Side-chain swaps in a minibinder against Pcc1

The target is the transcription factor Pcc1 from a Desulfurococcaceae archaeon.

Target sequence: MRLGITYRVRADSSVLNALHRALVPEILSLPSTCTGEVSTTQSDLVILVECSSLSKLRAVNNNLIGLVILLLRIVGELSNDRDST

Starting binder: DRDELIRKIVEKLREKLPPNVLPPLRRGEEVVEEVAERLAEELAEEFESEEDRRLARAAARAIVFLIAAEISQNQ

Co-folded model of the target and the binder:
Amino acid sequence: MRLGITYRVRADSSVLNALHRALVPEILSLPSTCTGEVSTTQSDLVILVECSSLSKLRAVNNNLIGLVILLLRIVGELSNDRDST
Amino acid sequence: DRDELIRKIVEKLREKLPPNVLPPLRRGEEVVEEVAERLAEELAEEFESEEDRRLARAAARAIVFLIAAEISQNQ
Repeated sequence: MRLGITYRVRADSSVLNALHRALVPEILSLPSTCTGEVSTTQSDLVILVECSSLSKLRAVNNNLIGLVILLLRIVGELSNDRDST
Repeated sequence: DRDELIRKIVEKLREKLPPNVLPPLRRGEEVVEEVAERLAEELAEEFESEEDRRLARAAARAIVFLIAAEISQNQ
């Protein structure tokens, strides 16, 4: 039995592309008991993770979504700087 | 704490981007992925724990890809 969760992150297309490319190593390094996919739609980054157990899924979810949230904060800070000059 | 970590990452990126990242991306003479990996390694050296290093690498990669896209898009 496989357990899965899907996340949807809405942002500007350039931010979505940057996040997608930045997350590739994280998806490739998932434990063998999990699989993951990252893709973009019109205005969303879609992250799908499936694992063989709830405990594995919860661990991957905490790690990956936590990372995405922190990345959005960092990119937001630096984008504001670039707007100034 | 998370806020302190984010602040440190942002500070270090502000220091490294102008001299090490912007010129290679603007000239277009270096592969964007290579610039991202170089910055990721440089930034990660500033942190000790593996979890902090992981965030730093991902942040460096994300900002390089964003800047490269903005340069290509231009105005």

All structures and binding outcomes described here come from computation, not measurement.

Round 1 makes the swap Leu66Ala in the binder's fourth helix, where the leucine rests against the target's Ser14 and Val15. The variant underperforms badly in silico, so the starting design remains the baseline. Alanine only grazes the target's Ser14, Ala18 and Val75, and is probably too short to fill the space between them.

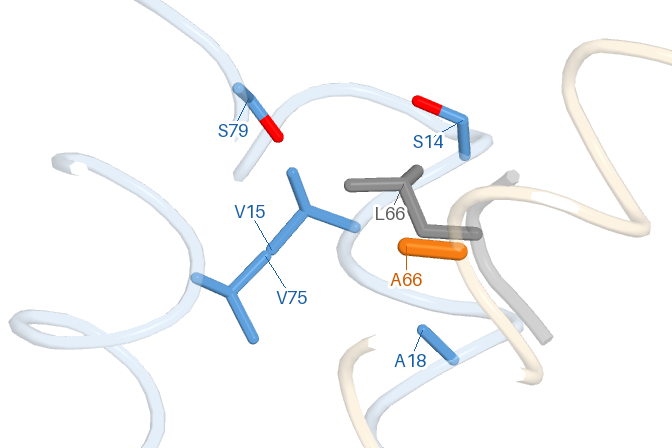
Leu66Ala near the target's Ser14, Val15, Ala18 and Val75, with the old side chain gray, the new one orange and target residues blue. In every panel, a dashed line is a polar contact in that particular model; the text goes by what most predictions agree on, which may be fewer bonds.

Round 2 combines Val10Thr and Glu33Tyr with the same Leu66Ala. Val10, in the first helix, lies against the target's Ile74, Glu77 and Leu78, while Glu33, in the third, brushes its Arg21. This is a poorer predicted binder than the baseline and is dropped. Thr10 and Ala66 make little contact, but Tyr33 leans on the target's Arg21 and hydrogen-bonds to it. That may explain why the loss is milder than with Leu66Ala alone, though the tyrosine is not tested separately.

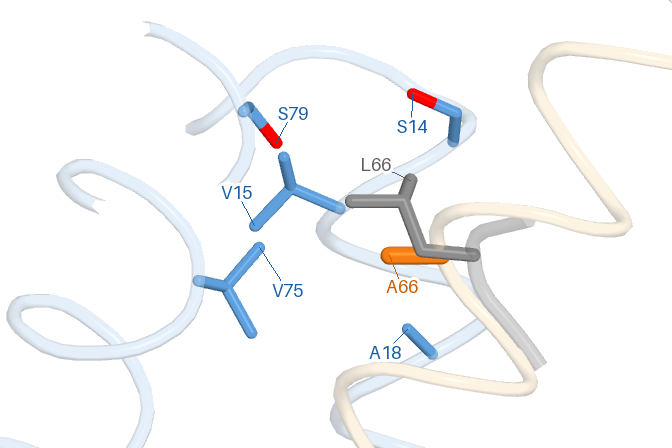
Leu66Ala in round 2, beside the target's Ser14, Val15, Ala18 and Val75.

Round 3 tries Arg14Asn in the first helix, replacing a salt-bridge partner of the target's Asp81. Predicted binding is about the same, and the baseline stays. Asparagine hydrogen-bonds to that aspartate, suggesting that a neutral polar contact can stand in for the charge pair.

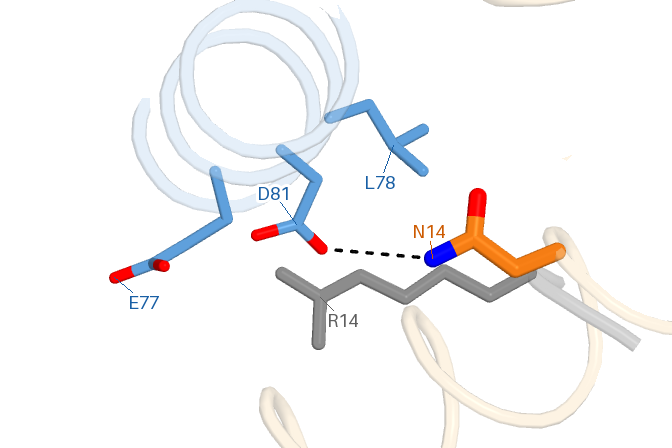
Arg14Asn with the target's Glu77, Leu78 and Asp81.

Round 4 puts Arg54Lys, Ala62Arg and Phe65His into the fourth helix. Arg54 forms a salt bridge with the target's Glu26, Ala62 scarcely reaches its Ala18, Ala22 and Val75, and Phe65 covers its Ala18, Arg21 and Ala22. Together the swaps are expected to hurt greatly, and none is kept. The variant has no reliable bound arrangement. Placing a charge at position 62, among nonpolar target residues, is a plausible cause, but any of the three could contribute.

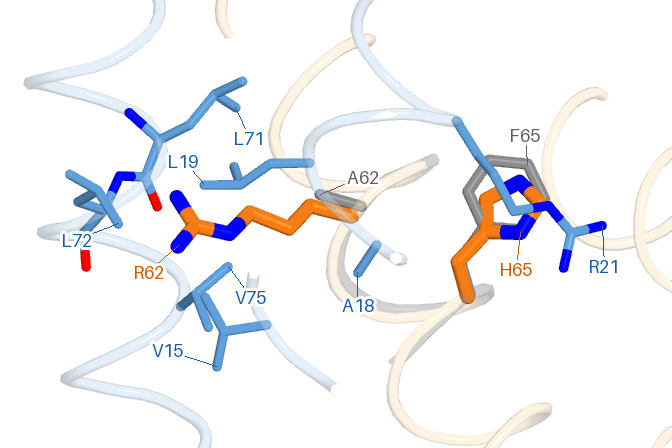
Ala62Arg and Phe65His overlaid on the baseline's pose, near the target's Ala18, Arg21, Leu71 and Val75.

Round 5 brings Ile9Met, Ala58Arg and Ile63Leu, at positions that touch the target's Ile74, its Leu67 and Leu71, and its Leu78, respectively. The result is expected to be a much weaker binder and is set aside. Its placement on the target is uncertain. A long, charged arginine may fit poorly against two leucines, although its effect cannot be separated from the others.

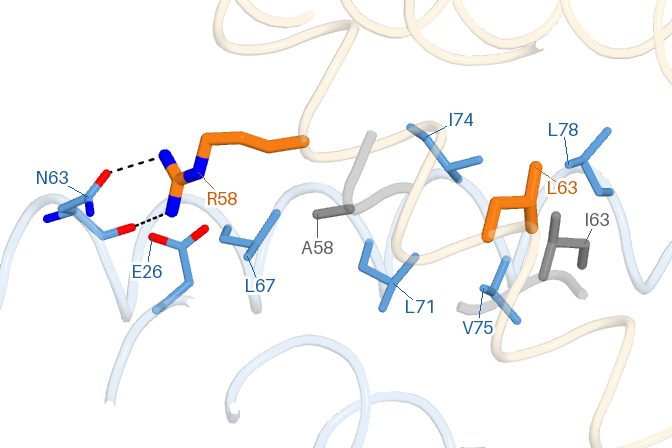
Ala58Arg and Ile63Leu with the target's Leu67, Leu71, Ile74 and Leu78.

Round 6 tests Arg14Gln, Ala58Leu and Glu70Phe. Arg14 and Glu70 form salt bridges with the target's Asp81 and Arg82, and Ala58 meets its Leu67 and Leu71. The combination underperforms in silico, leaving the baseline in place. Gln14 hydrogen-bonds to the target's Asp81 and touches its Leu78, Leu58 additionally reaches its Ala22, and Phe70 finds no lasting partner. Crowding at position 58 or the lost bridges may outweigh the added packing.

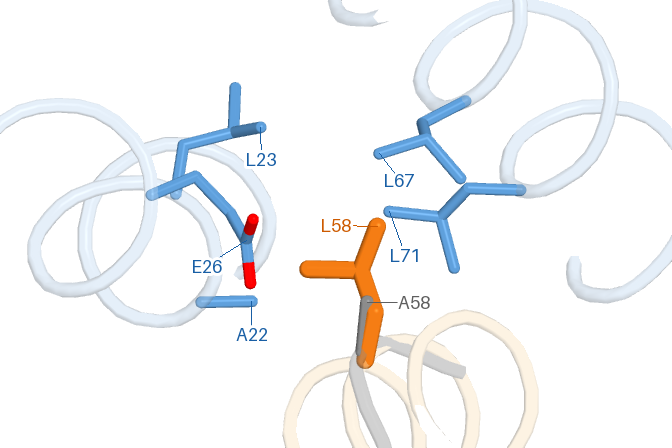
Ala58Leu among the target's Ala22, Glu26, Leu67 and Leu71.

Round 7 makes Arg2Phe at the start of the first helix, where arginine lies on the target's Leu70. The swap is expected neither to help nor to hurt, and is not adopted. The ring contacts the target's Ile69 as well as Leu70, but some packing on its Leu71 and Ile74 is lost elsewhere, perhaps cancelling any gain.

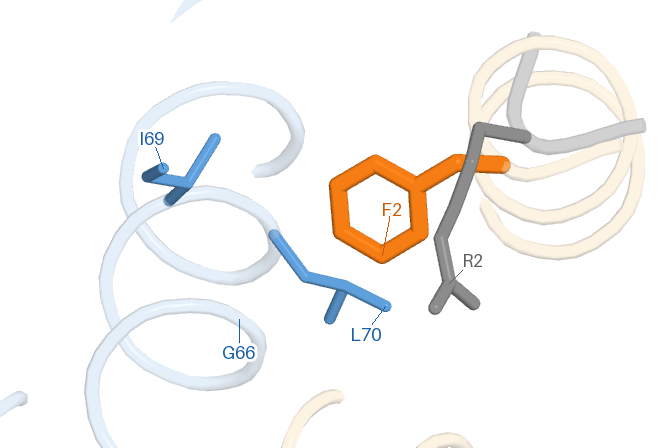
Arg2Phe beside the target's Gly66, Ile69 and Leu70.

Round 8 joins Asp3Leu, Arg14Asn and Ile67Thr. The binder's Asp3 and Arg14 pair with the target's Arg73 and Asp81, and the binder's Ile67 just reaches the target's Arg82. The variant performs much like the baseline in silico, so nothing changes. Asn14 again hydrogen-bonds to the aspartate, Leu3 only skims the target's Arg73, and Thr67 has no stable contact. Both salt bridges appear dispensable, possibly because water competes for these charges.

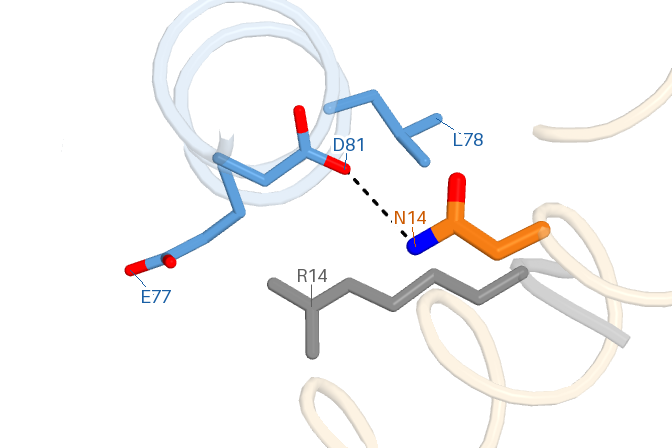
Arg14Asn in round 8, near the target's Glu77, Leu78 and Asp81.

Round 9 introduces Val10Trp, where valine nestles against the target's Ile74, Glu77 and Leu78. It gives a far poorer predicted binder, and valine stays. No dependable complex emerges, most likely because the bulky indole cannot fit where the two helices meet.

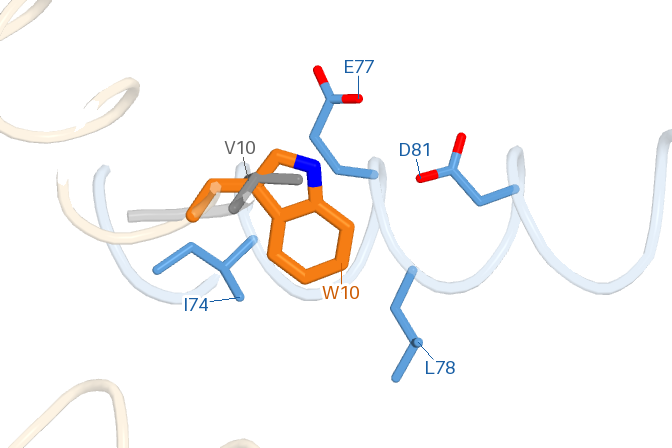
Val10Trp with the target's Ile74, Glu77, Leu78 and Asp81.

Round 10 tries Ala59Phe, at a fourth-helix alanine that touches the target's Ile74. This swap is expected to hurt severely and is discarded. The binder can no longer be placed with confidence, which suggests there is room for a methyl group here but not for a ring.

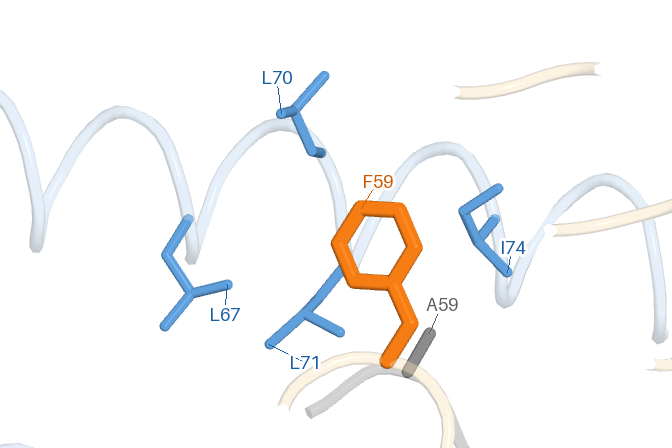
Ala59Phe facing the target's Leu67, Leu70, Leu71 and Ile74.

Round 11 makes Phe65Tyr, adding a hydroxyl to the ring that covers the target's Ala18, Arg21 and Ala22. The variant outperforms the starting design in silico and becomes the baseline. Tyrosine keeps the same partners. Elsewhere, the binder's Leu55 gains contact with the target's Leu71, Arg61 lets go of the target's Pro25 and Arg21 backbone, and Glu70 loses its salt bridge. A polar ring tip may suit the neighboring arginine, but the contacts do not clearly explain the gain.

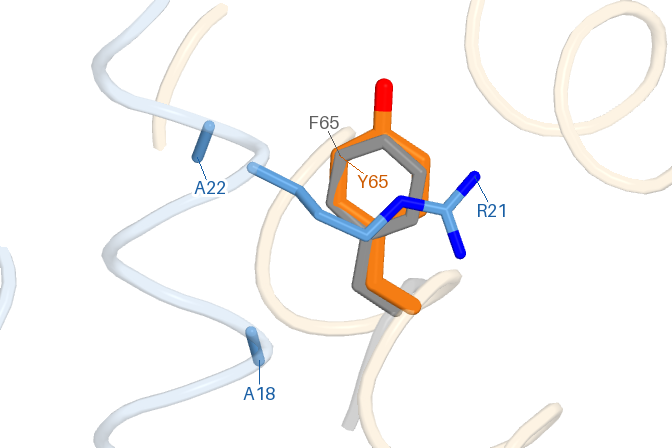
Phe65Tyr over the target's Ala18, Arg21 and Ala22.

Round 12 tests Leu66Ile, reshaping the side chain that meets the target's Ser14 and Val15. It is expected to be a weaker binder than the new baseline, so leucine is retained. Isoleucine contacts the target's Val15, Ala18 and Val75, so it does not lack partners. Its branch close to the backbone may suit this helical site less well.

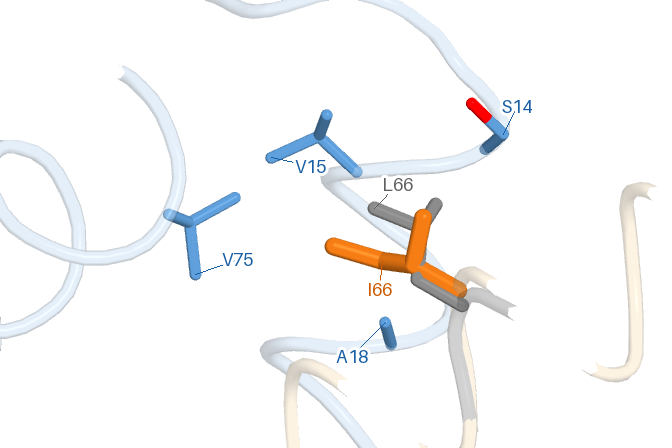
Leu66Ile with the target's Ser14, Val15, Ala18 and Val75.

Round 13 applies Arg54Gly to the arginine that lies along the target's Glu26 and forms a salt bridge with it. In silico the variant underperforms by a wide margin and is dropped. Glycine hardly contacts the glutamate. Losing the charge pair and its packing probably matters, and glycine's flexibility may also loosen the fourth helix.

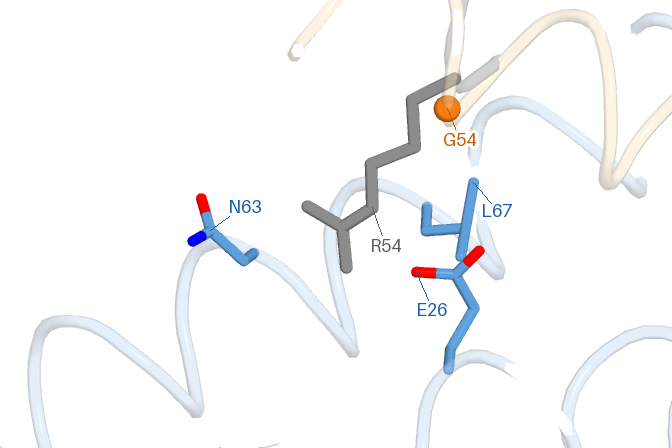
Arg54Gly near the target's Glu26, Asn63 and Leu67.

Round 14 combines Asp3Glu, Ala58Thr and Ile63Leu, whose baseline residues engage the target's Arg73, Leu71 and Leu78, respectively. A much poorer predicted binder results, and the baseline holds. Glu3 and Leu63 keep their partners, while Thr58 touches the target's Ala22, Leu67 and Leu71 and hydrogen-bonds to its Glu26. The binder's Arg54 stops packing against that glutamate, so threonine may be disturbing its neighbors, though it is not tested alone.

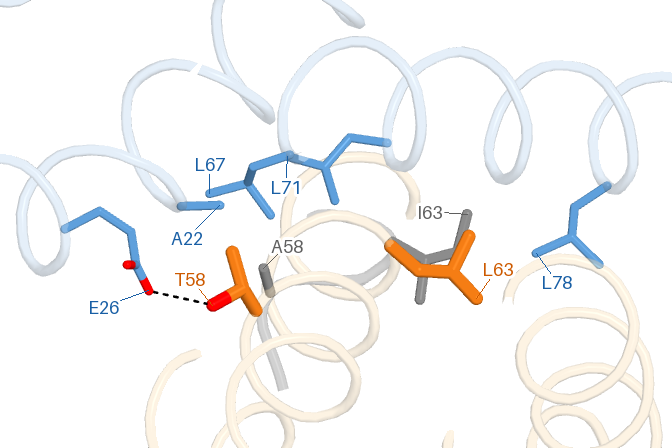
Ala58Thr and Ile63Leu with the target's Ala22, Glu26, Leu67, Leu71 and Leu78.

Round 15 makes Arg61Ile in the fourth helix, where the arginine now only brushes the target's Ala22. The swap is expected to help, and it joins Tyr65 in the baseline. Isoleucine settles against the target's Arg21 and Ala22, and the binder's Ala62 now meets the target's Ala18. A compact nonpolar group probably covers this patch better, and it removes a positive charge near the target's arginine.

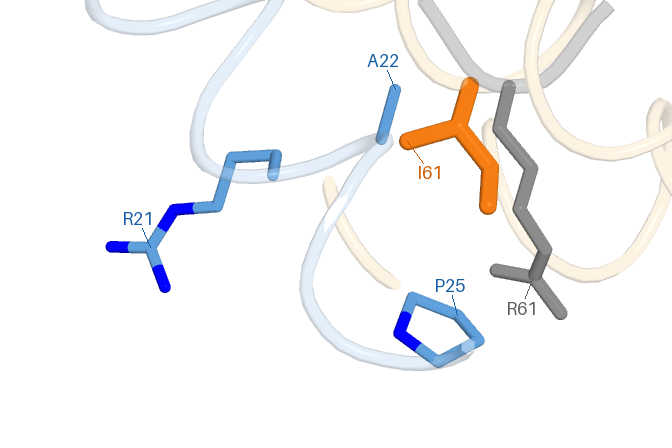
Arg61Ile beside the target's Arg21, Ala22 and Pro25.

Round 16 brings Ile6Val, Val31Ala and Ala62Phe. Ile6 touches the target's Leu70, Arg73 and Ile74, Val31 sits in a binder loop without steady target contact, and Ala62 meets the target's Ala18. The variant is a better predicted binder, and all three swaps enter the baseline. Val6 gives up the target's Leu70 and Ala31 remains uninvolved, while Phe62 reaches the target's Val15, Ala18, Leu19, Leu71, Leu72 and Val75. Filling this hydrophobic pocket is the likeliest explanation, and would fit the result with arginine in round 4, but no variant isolates the swap.

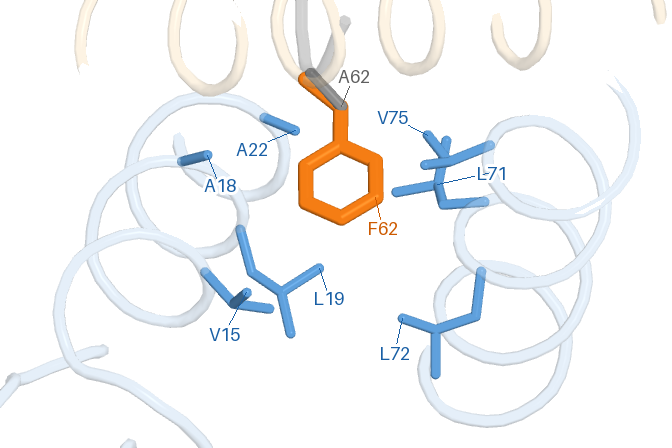
Ala62Phe among the target's Val15, Ala18, Leu19, Leu71, Leu72 and Val75.

Round 17 tries Arg2Lys, Arg14Lys and Ala58Trp, at positions contacting the target's Leu70, its Asp81, and its Leu67 and Leu71, respectively. The design is expected to be a far weaker binder and is not kept. Both lysines preserve the arginines' contacts. Trp58 trades the target's Leu71 for its Glu26, and the binder's Ala59 and Phe62 lose some packing, hinting that the large ring wedges the surfaces apart.

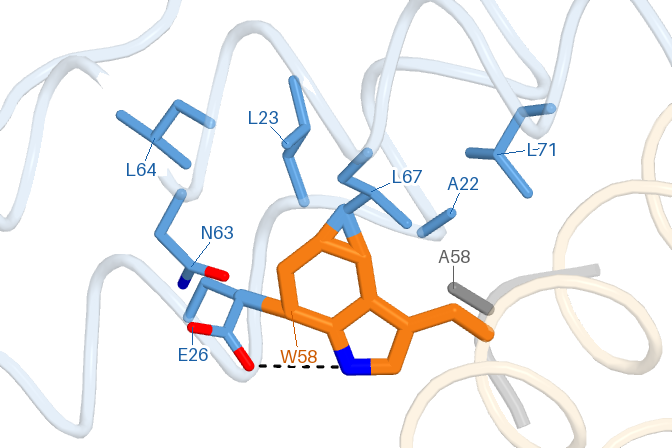
Ala58Trp with the target's Ala22, Glu26, Leu67 and Leu71.

Round 18 makes Val32Ile in the third helix, where valine has no persistent contact with the target. Predicted binding is essentially unchanged, and the baseline stands. Isoleucine finds no partner either, so its extra carbon presumably adds nothing to the interface.

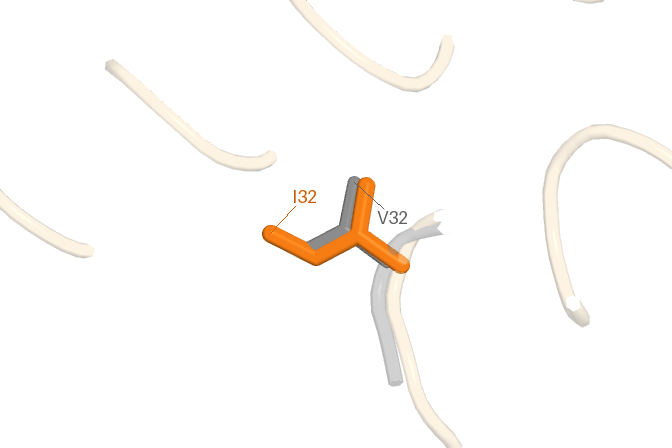
Val32Ile, with no target residue close enough to be drawn.

The best design is the one from round 16, carrying Ile6Val, Val31Ala, Arg61Ile, Ala62Phe and Phe65Tyr. It is expected to be a much stronger binder than the starting design, and its interface is modelled with confidence.

Final binder: DRDELVRKIVEKLREKLPPNVLPPLRRGEEAVEEVAERLAEELAEEFESEEDRRLARAAAIFIVYLIAAEISQNQ

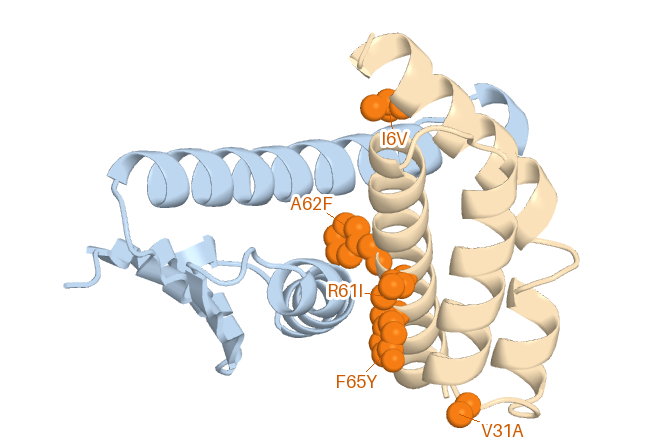
The final complex, with the target pale blue, the binder pale orange and side chains that differ from the start as orange spheres.

Against Pcc1, the predictions favor a largely hydrophobic face built from the binder's first and fourth helices. On the fourth, they favor isoleucine at 61 and tyrosine at 65 beside the target's Arg21, and leucine over alanine or isoleucine at 66. Phenylalanine at 62 fills the pocket between the target's Leu19 and Leu71, though its benefit is seen only alongside other swaps. The binder's Val6, Ile9, Val10, Leu13, Leu55 and Ile63 cover the strip around the target's Ile74 and Leu78. Among the charged residues, Arg54 opposite the target's Glu26 has the best case for keeping, while binder positions 2, 3 and 14 tolerate change.

The predictions disfavor large rings at binder positions 10 and 59, glycine at 54 and, less certainly, a charge at 62. Alanine looks safest at 58, since every variant with a larger residue there underperforms in silico, although each carries other swaps too. Added bulk seems to pay only where the target has room for it.